Side-chain changes in an antibody against a bacterial cold-shock protein

The target was a bacterial cold-shock protein, a member of a family of small proteins that bind single-stranded nucleic acids. The site comprised a short helix and the neighbouring strands and loops.

Target sequence: MITGTVKFFNADKGYGFITPESGGGDAFVHISAVERAGMSTLNKDQRVSYEMETDRRGKTSAVNLQAA

Starting antibody Fv: VH: QVQLQQSGPRLVRPSQTLSLTCAISGDSIDNGFLSWSWIRQSPSRGLEWLGRTPSFSPSGNDYAVSVKSRITVNPDTSRNQFTLQLNSVTPEDTALYYCARGTPEQSKRRFAYWGQGTLVTVSS VL: QSALTQPASVSGSPGQSITISCTGTSSDVGKYDFVTWYQQHPDKAPKVLLYYVSKRASGVSSRFSGSKSGNTASLTISGLQAEDQADYHCSSFVPGVGYVFGGGTKLTVL

Predicted complex (target, then binder):
Amino acid sequence: MITGTVKFFNADKGYGFITPESGGGDAFVHISAVERAGMSTLNKDQRVSYEMETDRRGKTSAVNLQAA
Amino acid sequence: QVQLQQSGPRLVRPSQTLSLTCAISGDSIDNGFLSWSWIRQSPSRGLEWLGRTPSFSPSGNDYAVSVKSRITVNPDTSRNQFTLQLNSVTPEDTALYYCARGTPEQSKRRFAYWGQGTLVTVSS
Amino acid sequence: QSALTQPASVSGSPGQSITISCTGTSSDVGKYDFVTWYQQHPDKAPKVLLYYVSKRASGVSSRFSGSKSGNTASLTISGLQAEDQADYHCSSFVPGVGYVFGGGTKLTVL
């Protein structure tokens, strides 16, 4: 699990980004991962833990979100 | 001109697997902000959402708790279609089955596009 | 999963207003504004009328309006017309659970 802080989340467009505490590039997050975690949205500066997953098309996103 | 065209058998025996296909035209199953669902309708239970596969998904599928142990929804990007597989069916699974396109955005969580429906009877 | 509760049937005369209720719980209708209403004529797929409780889908008459109070969402049809005779379904999206539907309401226009 990686810990990060929500940089922004646009619920109407269905995506956002999380800044990892450990440094490195921001993590893309899709609203489907947010909804699967039992949340309707994310808020700027919200602290979350997550995993990164790369699909077979090379697209990566934050998954398995939890409150940190 | 988004159209969802369903195909599959209309009669399935108890304990077998119900398999249906939904072919998509006028849109792509890979459209990154959409999800693709199966919904069924019966006189006794009304409309019942079964599951979905999001277009942008390393995160996998979401399934209704009532069928979670028996259901699989599979996207097929090469054929621009998605399938329903429902294992171990009983007569209680007799229903009119629809595929539908959903948008998970906060203000648009609804099904605006539906397939034509497939009446599946589960009987000996 | 809790089903949403709708009356099995309602009726009204042309020109009247009618209201169809959709009652859930504090975990769905009471917690989120992800309520959608569908109209379904015989042998047709459901068609979206309202979403986000009260927003009308494109092309839907202003005679259709929606509201929510506590755990109950309501669809109101004013100026009732013969073509309004149909089945009406409510749904709620619940994060972590999925979509839940009401049992449907048959509207008869007398």
């Amino acid at each position: 699990m990686i810990t990060g802080t929500v940089k922004f989340f646009n619920a109407d467009k269905g995506y956002g980004f999380i800044t990892p505490e450990s440094g490195g590039g921001d993590a893309f997050v899709h609203i489907s991962a947010v909804e699967r975690a039992g949340m309707s949205t994310l808020n700027k500066d919200q602290r979350v833990s997550y995993e990164m997953e790369t699909d077979r098309r090379g697209k990566t996103s934050a998954v398995n979100l939890q409150a940190a | 001109q988004v159209q969802l065209q369903q195909s599959g058998p209309r009669l399935v025996r108890p304990s077998q697997t119900l398999s249906l296909t939904c072919a998509i035209s006028g849109d792509s199953i890979d459209n990154g902000f959409l999800s693709w669902s199966w919904i069924r309708q019966s006189p006794s239970r009304g409309l019942e959402w079964l599951g979905r596969t999001p277009s942008f998904s390393p995160s996998g599928n979401d399934y209704a708790v009532s069928v979670k142990s028996r259901i699989t929804v599979n996207p097929d990007t090469s054929r621009n279609q998605f399938t329903l597989q429902l294992n171990s069916v009983t007569p209680e699974d007799t229903a009119l089955y629809y595929c539908a396109r959903g948008t998970p955005e906060q203000s648009k969580r609804r099904f605006a596009y539906w397939g034509q429906g497939t009446l599946v009877t589960v009987s000996s | 999963q809790s089903a949403l509760t709708q009356p099995a049937s309602v009726s009204g005369s042309p020109g009247q207003s009618i209201t169809i209720s959709c009652t859930g719980t504090s975990s769905d209708v009471g917690k989120y504004d992800f309520v959608t209403w569908y109209q379904q004529h015989p042998d047709k797929a459901p068609k979206v009328l309202l979403y986000y409780v009260s927003k009308r889908a494109s092309g839907v008459s202003s005679r259709f309006s929606g509201s929510k109070s506590g755990n109950t969402a309501s669809l109101t049809i004013s100026g009732l017309q013969a073509e309004d005779q149909a089945d009406y379904h409510c749904s709620s999206f619940v994060p972590g659970v999925g979509y839940v539907f009401g049992g449907g309401t048959k509207l008869t226009v007398l």

Residues are numbered sequentially along each chain. All structures and effects on binding came from computation, not experiment. Each step was compared with the parent sequence, the best design up to that point.

The first step combined heavy-chain F56Q + light-chain F34E. Heavy-chain Phe56, in CDR-H2, lay against target Phe28, His30, Lys59 and Ser61, and light-chain Phe34, in CDR-L1, against target Ser40. The variant was predicted to bind worse. It could not be placed reliably on the target, so lost aromatic packing was only a possible cause, and neither change could be blamed alone.

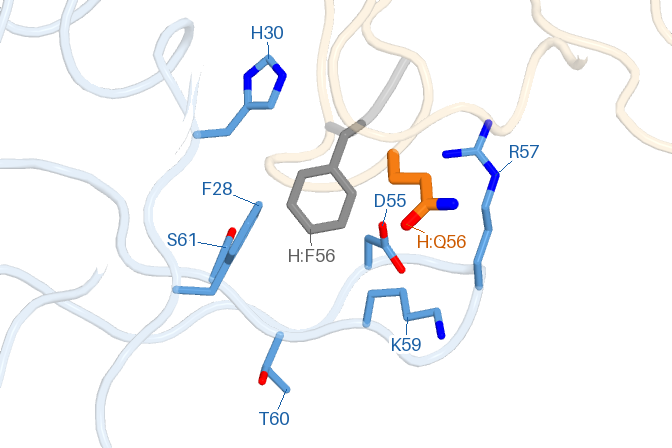
Heavy-chain F56Q is shown with the old side chain gray, the new one orange and target residues, including Phe28, His30, Lys59 and Ser61, blue. In every panel, a dashed line is a polar contact in that particular model; only those that persist from model to model count as bonds in the text.

Heavy-chain G60S replaced a CDR-H2 glycine that grazed target Arg36. Predicted affinity was lower. No dependable model of the complex emerged, leaving the result unexplained.

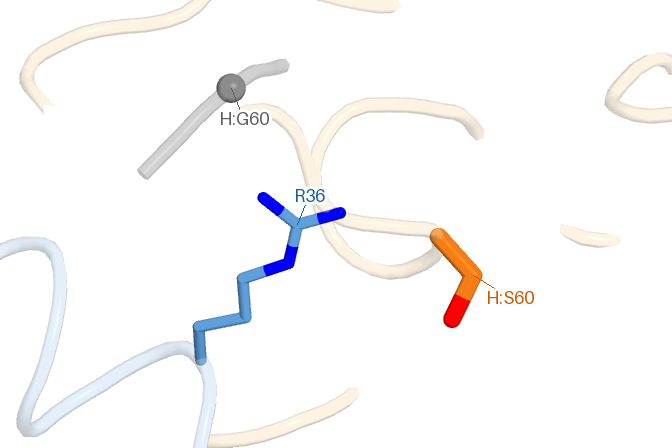
Heavy-chain G60S is overlaid on the parent pose beside target Arg36.

Next came heavy-chain G32D + P104F. Gly32, in CDR-H1, made a backbone hydrogen bond to target His30, while Pro104, in CDR-H3, made marginal contact with target His30, Ile31 and Glu35. The pair was predicted to improve binding greatly and was carried forward. Heavy-chain Asp32 kept the hydrogen bond and added salt bridges to target Arg57 and Lys59, and heavy-chain Phe104 packed against target His30, Ile31 and Ser32. Both charge pairing and fuller packing may have helped, although this step did not separate them.

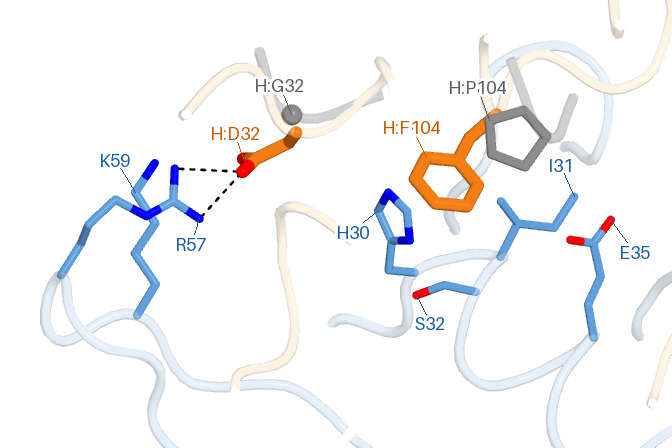
Heavy-chain G32D + P104F is shown with target His30, Ile31, Ser32, Glu35, Arg57 and Lys59.

Heavy-chain R52K + S57H altered two CDR-H2 residues: Arg52 formed a salt bridge with target Glu35, and Ser57 a hydrogen bond with target Glu53. This variant was a poorer predicted binder. The histidine met target Asp55 and Val63 and hydrogen-bonded to target Ser61, but the lysine held no stable contact. Lysine retains the charge without arginine's reach or forked tip, so the lost salt bridge may have outweighed the gains.

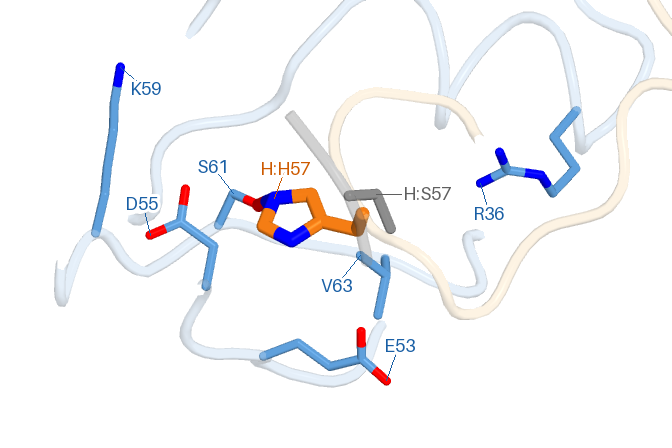
Heavy-chain S57H is shown near target Glu53, Asp55, Ser61 and Val63.

Heavy-chain F56L exchanged the ring lying against target Phe28, His30, Lys59 and Ser61 for a smaller hydrophobic group. Predicted binding was essentially unchanged, and the parent sequence was retained. Leucine kept only the contacts with target Phe28 and His30, suggesting that the full ring was not required.

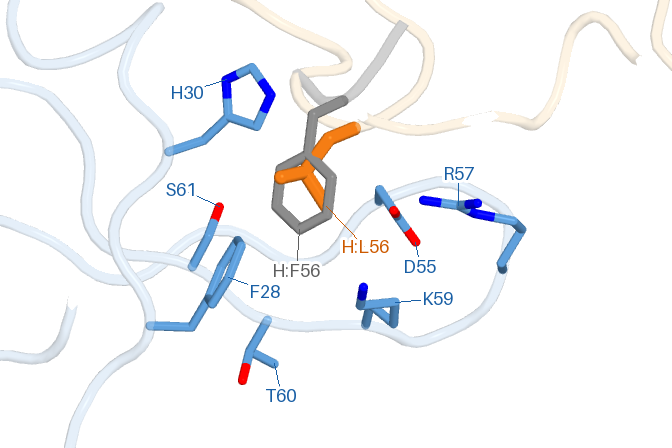
Heavy-chain F56L is shown among target Phe28, His30, Lys59 and Ser61.

The next step paired heavy-chain G60P + light-chain Y32N. The glycine now made a backbone hydrogen bond to target Arg36, and the CDR-L1 tyrosine rested on target Ser40. Predicted affinity was much lower. Proline kept the bond and packed against the same arginine, whereas asparagine made no lasting contact, and several other heavy-chain contacts shifted. Lost tyrosine packing, a constrained CDR-H2 backbone or both could have been responsible.

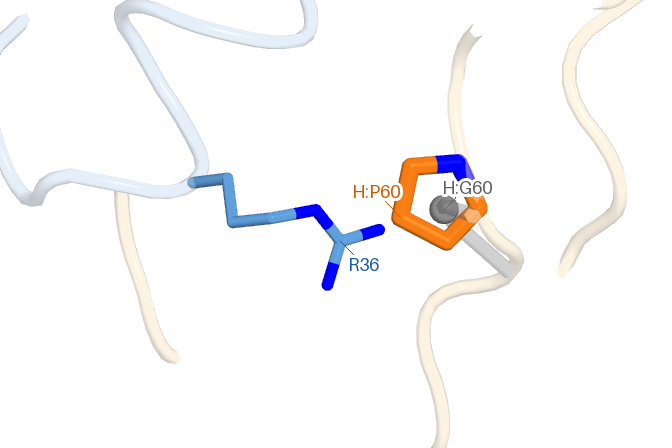
Heavy-chain G60P is shown beside target Arg36.

Heavy-chain R109S replaced a CDR-H3 arginine that formed a salt bridge with target Glu35. The change was predicted to impair binding severely. Serine had no steady partner, and heavy-chain Gln106 lost its packing against target Ala11. A short, neutral side chain apparently could not stand in for the charge pair.

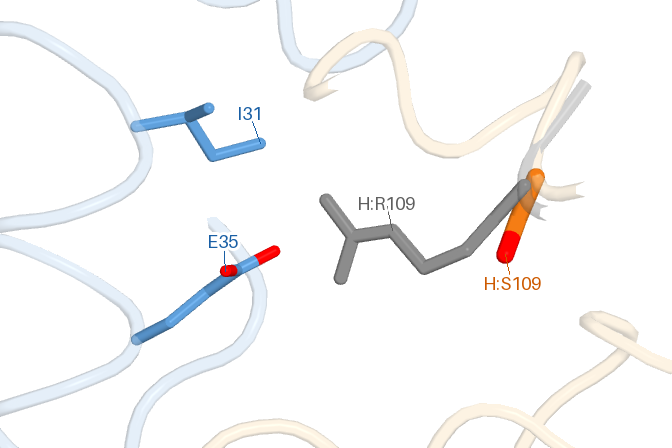
Heavy-chain R109S is shown with target Ile31 and Glu35.

In the same loop, heavy-chain E105S shortened a glutamate that brushed target Ala11, Asp12 and Lys13. The variant was predicted to bind better and became the parent sequence. Serine packed against target Asp12 and hydrogen-bonded to its backbone, while heavy-chain Ser107 gained a backbone hydrogen bond to the same residue. Removing a negative charge beside an aspartate probably let the two loops fit more closely.

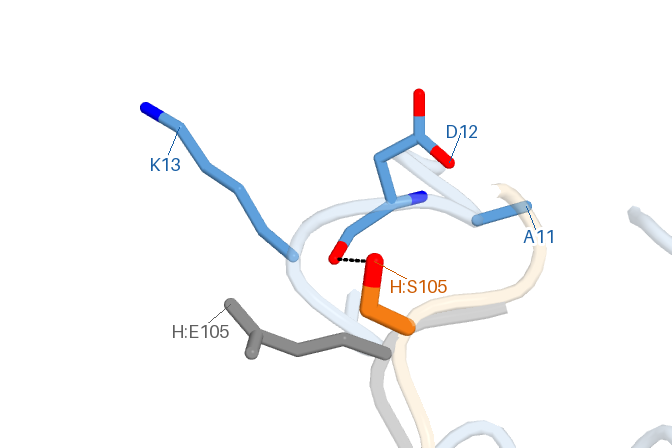
Heavy-chain E105S is shown beside target Ala11, Asp12 and Lys13.

Heavy-chain F104M put a flexible side chain in place of the ring covering target His30, Ile31 and Ser32. Predicted binding was reduced. Methionine touched the same three residues, so the contacts alone did not explain the difference; a rigid, flat ring may simply have fitted better.

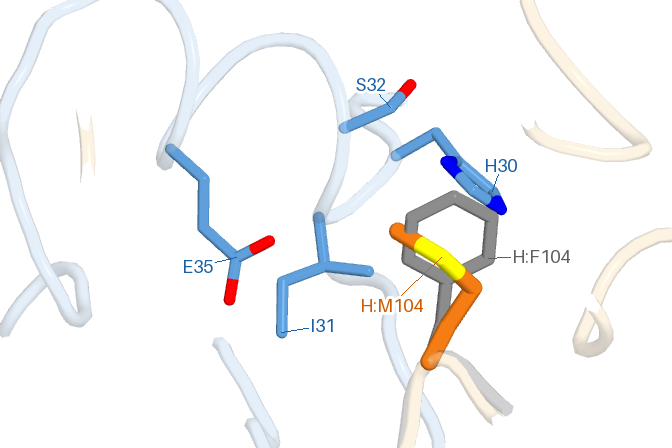
Heavy-chain F104M is shown with target His30, Ile31, Ser32 and Glu35.

Light-chain F93T changed a CDR-L3 residue that leaned on target Glu35. The result was a poorer predicted binder. Threonine made no persistent contact, light-chain Phe34 lost its packing with target Ser40, and light-chain Pro95 lost its contact with target Gly38. The ring may therefore have supported its neighbours as well as touching the target.

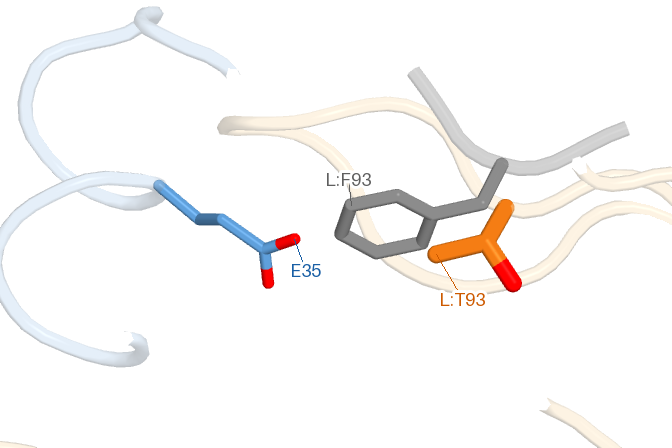
Light-chain F93T is shown next to target Glu35.

Nearby, light-chain P95N replaced a proline nestled against target Glu35, Gly38, Met39 and Ser40. This variant was predicted to bind far worse. Asparagine hydrogen-bonded to the backbone of target Met39 but packed only against Glu35 and Gly38, and heavy-chain Arg52 lost its salt bridge to target Glu35. One new hydrogen bond seemingly did not repay the loss of proline's shape and rigidity.

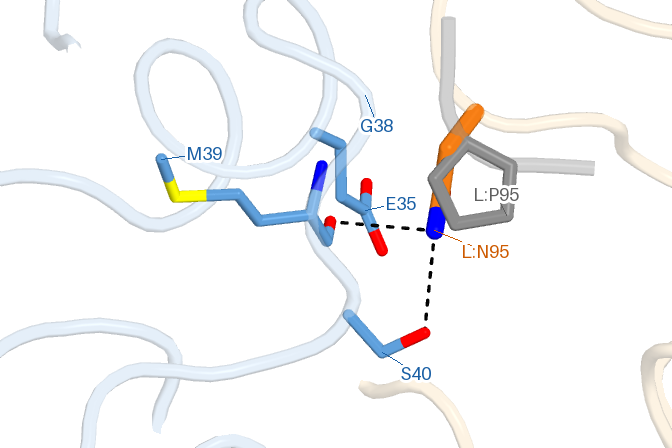
Light-chain P95N is shown with target Glu35, Gly38, Met39 and Ser40.

Heavy-chain F104Q introduced an amide where phenylalanine met target His30, Ile31 and Ser32. Predicted binding was sharply reduced. Glutamine retained the first two contacts but lost the third. It fared worse than the similarly sized methionine, which suggested that this patch favored a nonpolar partner.

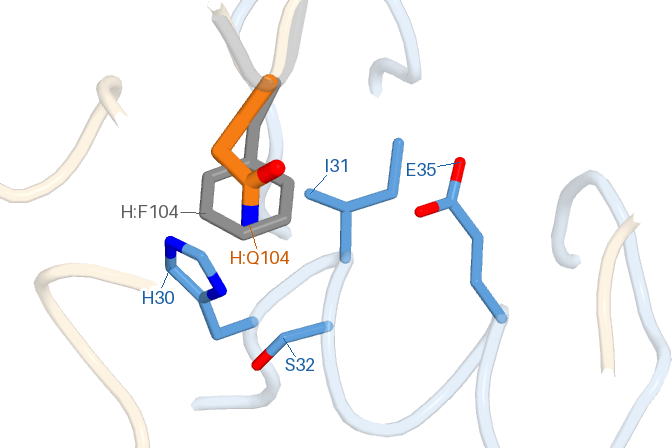
Heavy-chain F104Q is shown near target His30, Ile31, Ser32 and Glu35.

Heavy-chain F104I substituted a branched aliphatic group for the same ring on target His30, Ile31 and Ser32. Predicted affinity was lower. Isoleucine packed only against target Ile31, and heavy-chain Phe33 lost its packing with target Tyr15. Hydrophobicity alone appeared insufficient without the ring's length and breadth.

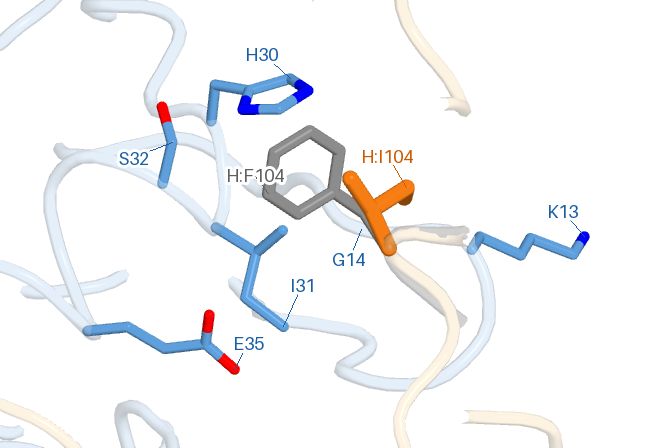
Heavy-chain F104I is shown with target residues including His30, Ile31 and Ser32.

Heavy-chain G60L added a bulky side chain to the CDR-H2 position whose backbone bonded to target Arg36. Predicted binding was improved, and the change entered the parent sequence. Leucine lay against Ser32, Ala33 and Arg36 of the target helix, and heavy-chain Asn61 gained a backbone hydrogen bond to that arginine. The nonpolar packing probably outweighed the accompanying losses, in which heavy-chain Asp32 parted from target Lys59, and heavy-chain Phe56 from target Phe28 and Lys59.

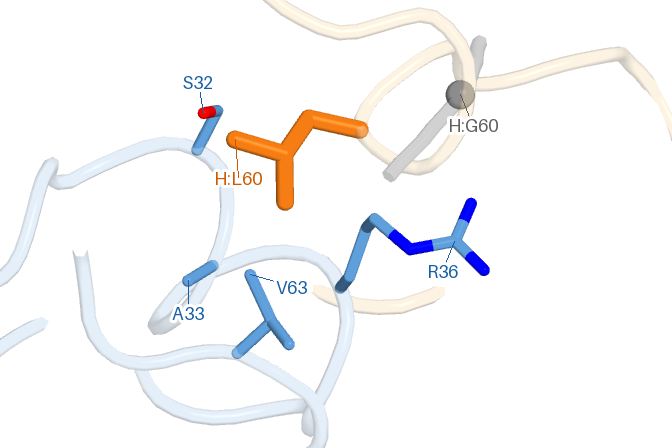
Heavy-chain G60L is shown with target Ser32, Ala33, Arg36 and Val63.

Heavy-chain L60D + S107T replaced that leucine on the target helix together with a CDR-H3 serine that bonded to target Asp12 through both backbone and side chain. The pair was predicted to impair binding greatly. Aspartate found no stable contact, and heavy-chain Ser59 and Asn61 lost their backbone bonds to target Arg36. Threonine kept only the side-chain bond to target Asp12. Lost helix packing was a plausible cause, though the threonine may also have contributed.

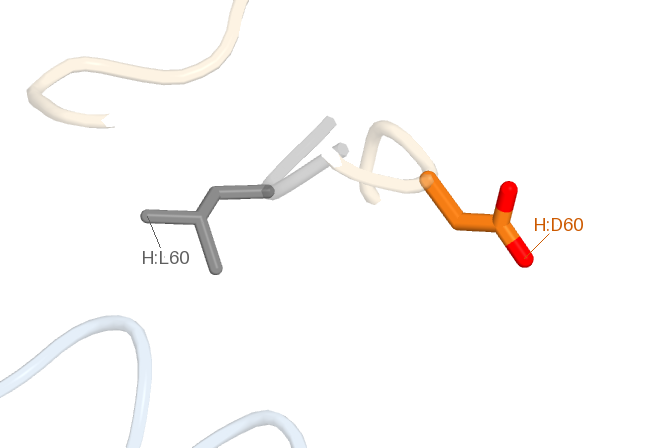
Heavy-chain L60D is shown with the parent antibody overlaid on the variant's pose and no target residue near enough to draw.

Heavy-chain D30G removed a CDR-H1 side chain that formed a salt bridge with target Arg56. Predicted affinity was about the same, and the parent sequence stood. Glycine only skimmed target Arg57, so the bridge seemed to contribute little, as is common for charge pairs exposed to water.

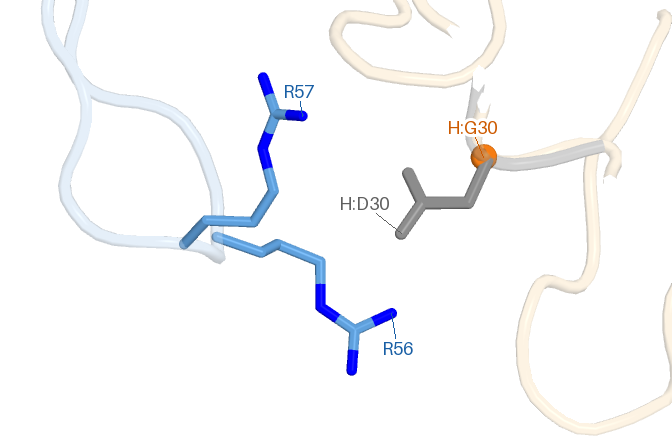
Heavy-chain D30G is shown beside target Arg56 and Arg57.

The best design overall carried heavy-chain G32D + G60L + P104F + E105S, with the light chain unchanged. It was predicted to bind far better than the starting antibody, and its interface was modelled with confidence.

Final sequence: VH: QVQLQQSGPRLVRPSQTLSLTCAISGDSIDNDFLSWSWIRQSPSRGLEWLGRTPSFSPSLNDYAVSVKSRITVNPDTSRNQFTLQLNSVTPEDTALYYCARGTFSQSKRRFAYWGQGTLVTVSS VL: QSALTQPASVSGSPGQSITISCTGTSSDVGKYDFVTWYQQHPDKAPKVLLYYVSKRASGVSSRFSGSKSGNTASLTISGLQAEDQADYHCSSFVPGVGYVFGGGTKLTVL

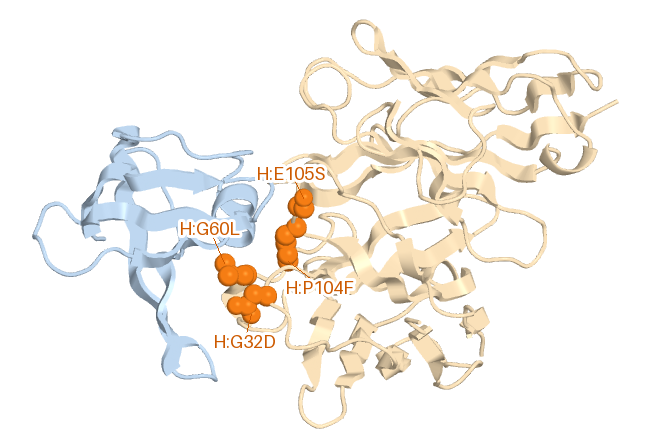
The final complex is shown with the target pale blue, the antibody pale orange and the side chains that differ from the start as orange spheres.

The predictions favored a binder that surrounded the target helix with nonpolar side chains and paired its charges. On the heavy chain, this meant phenylalanine at 104 over target His30, Ile31 and Ser32, leucine at 60 against the helix, and arginine at 109, and probably at 52, facing target Glu35. A small, neutral serine at heavy-chain 105 suited the loop around target Asp12. Heavy-chain Asp32 complemented target Arg57, although it was never tested alone. On the light chain, Phe93 and Pro95 supplied the preferred packing against target Glu35 and the loop that followed it.

Heavy-chain position 56 tolerated leucine, and position 30 tolerated glycine. The predictions argued against methionine, isoleucine and especially glutamine at heavy-chain 104, small polar residues at heavy-chain 60, and a negative charge beside target Asp12. They also disfavored giving up the salt bridges to target Glu35 or trading the light chain's contacting rings for polar side chains.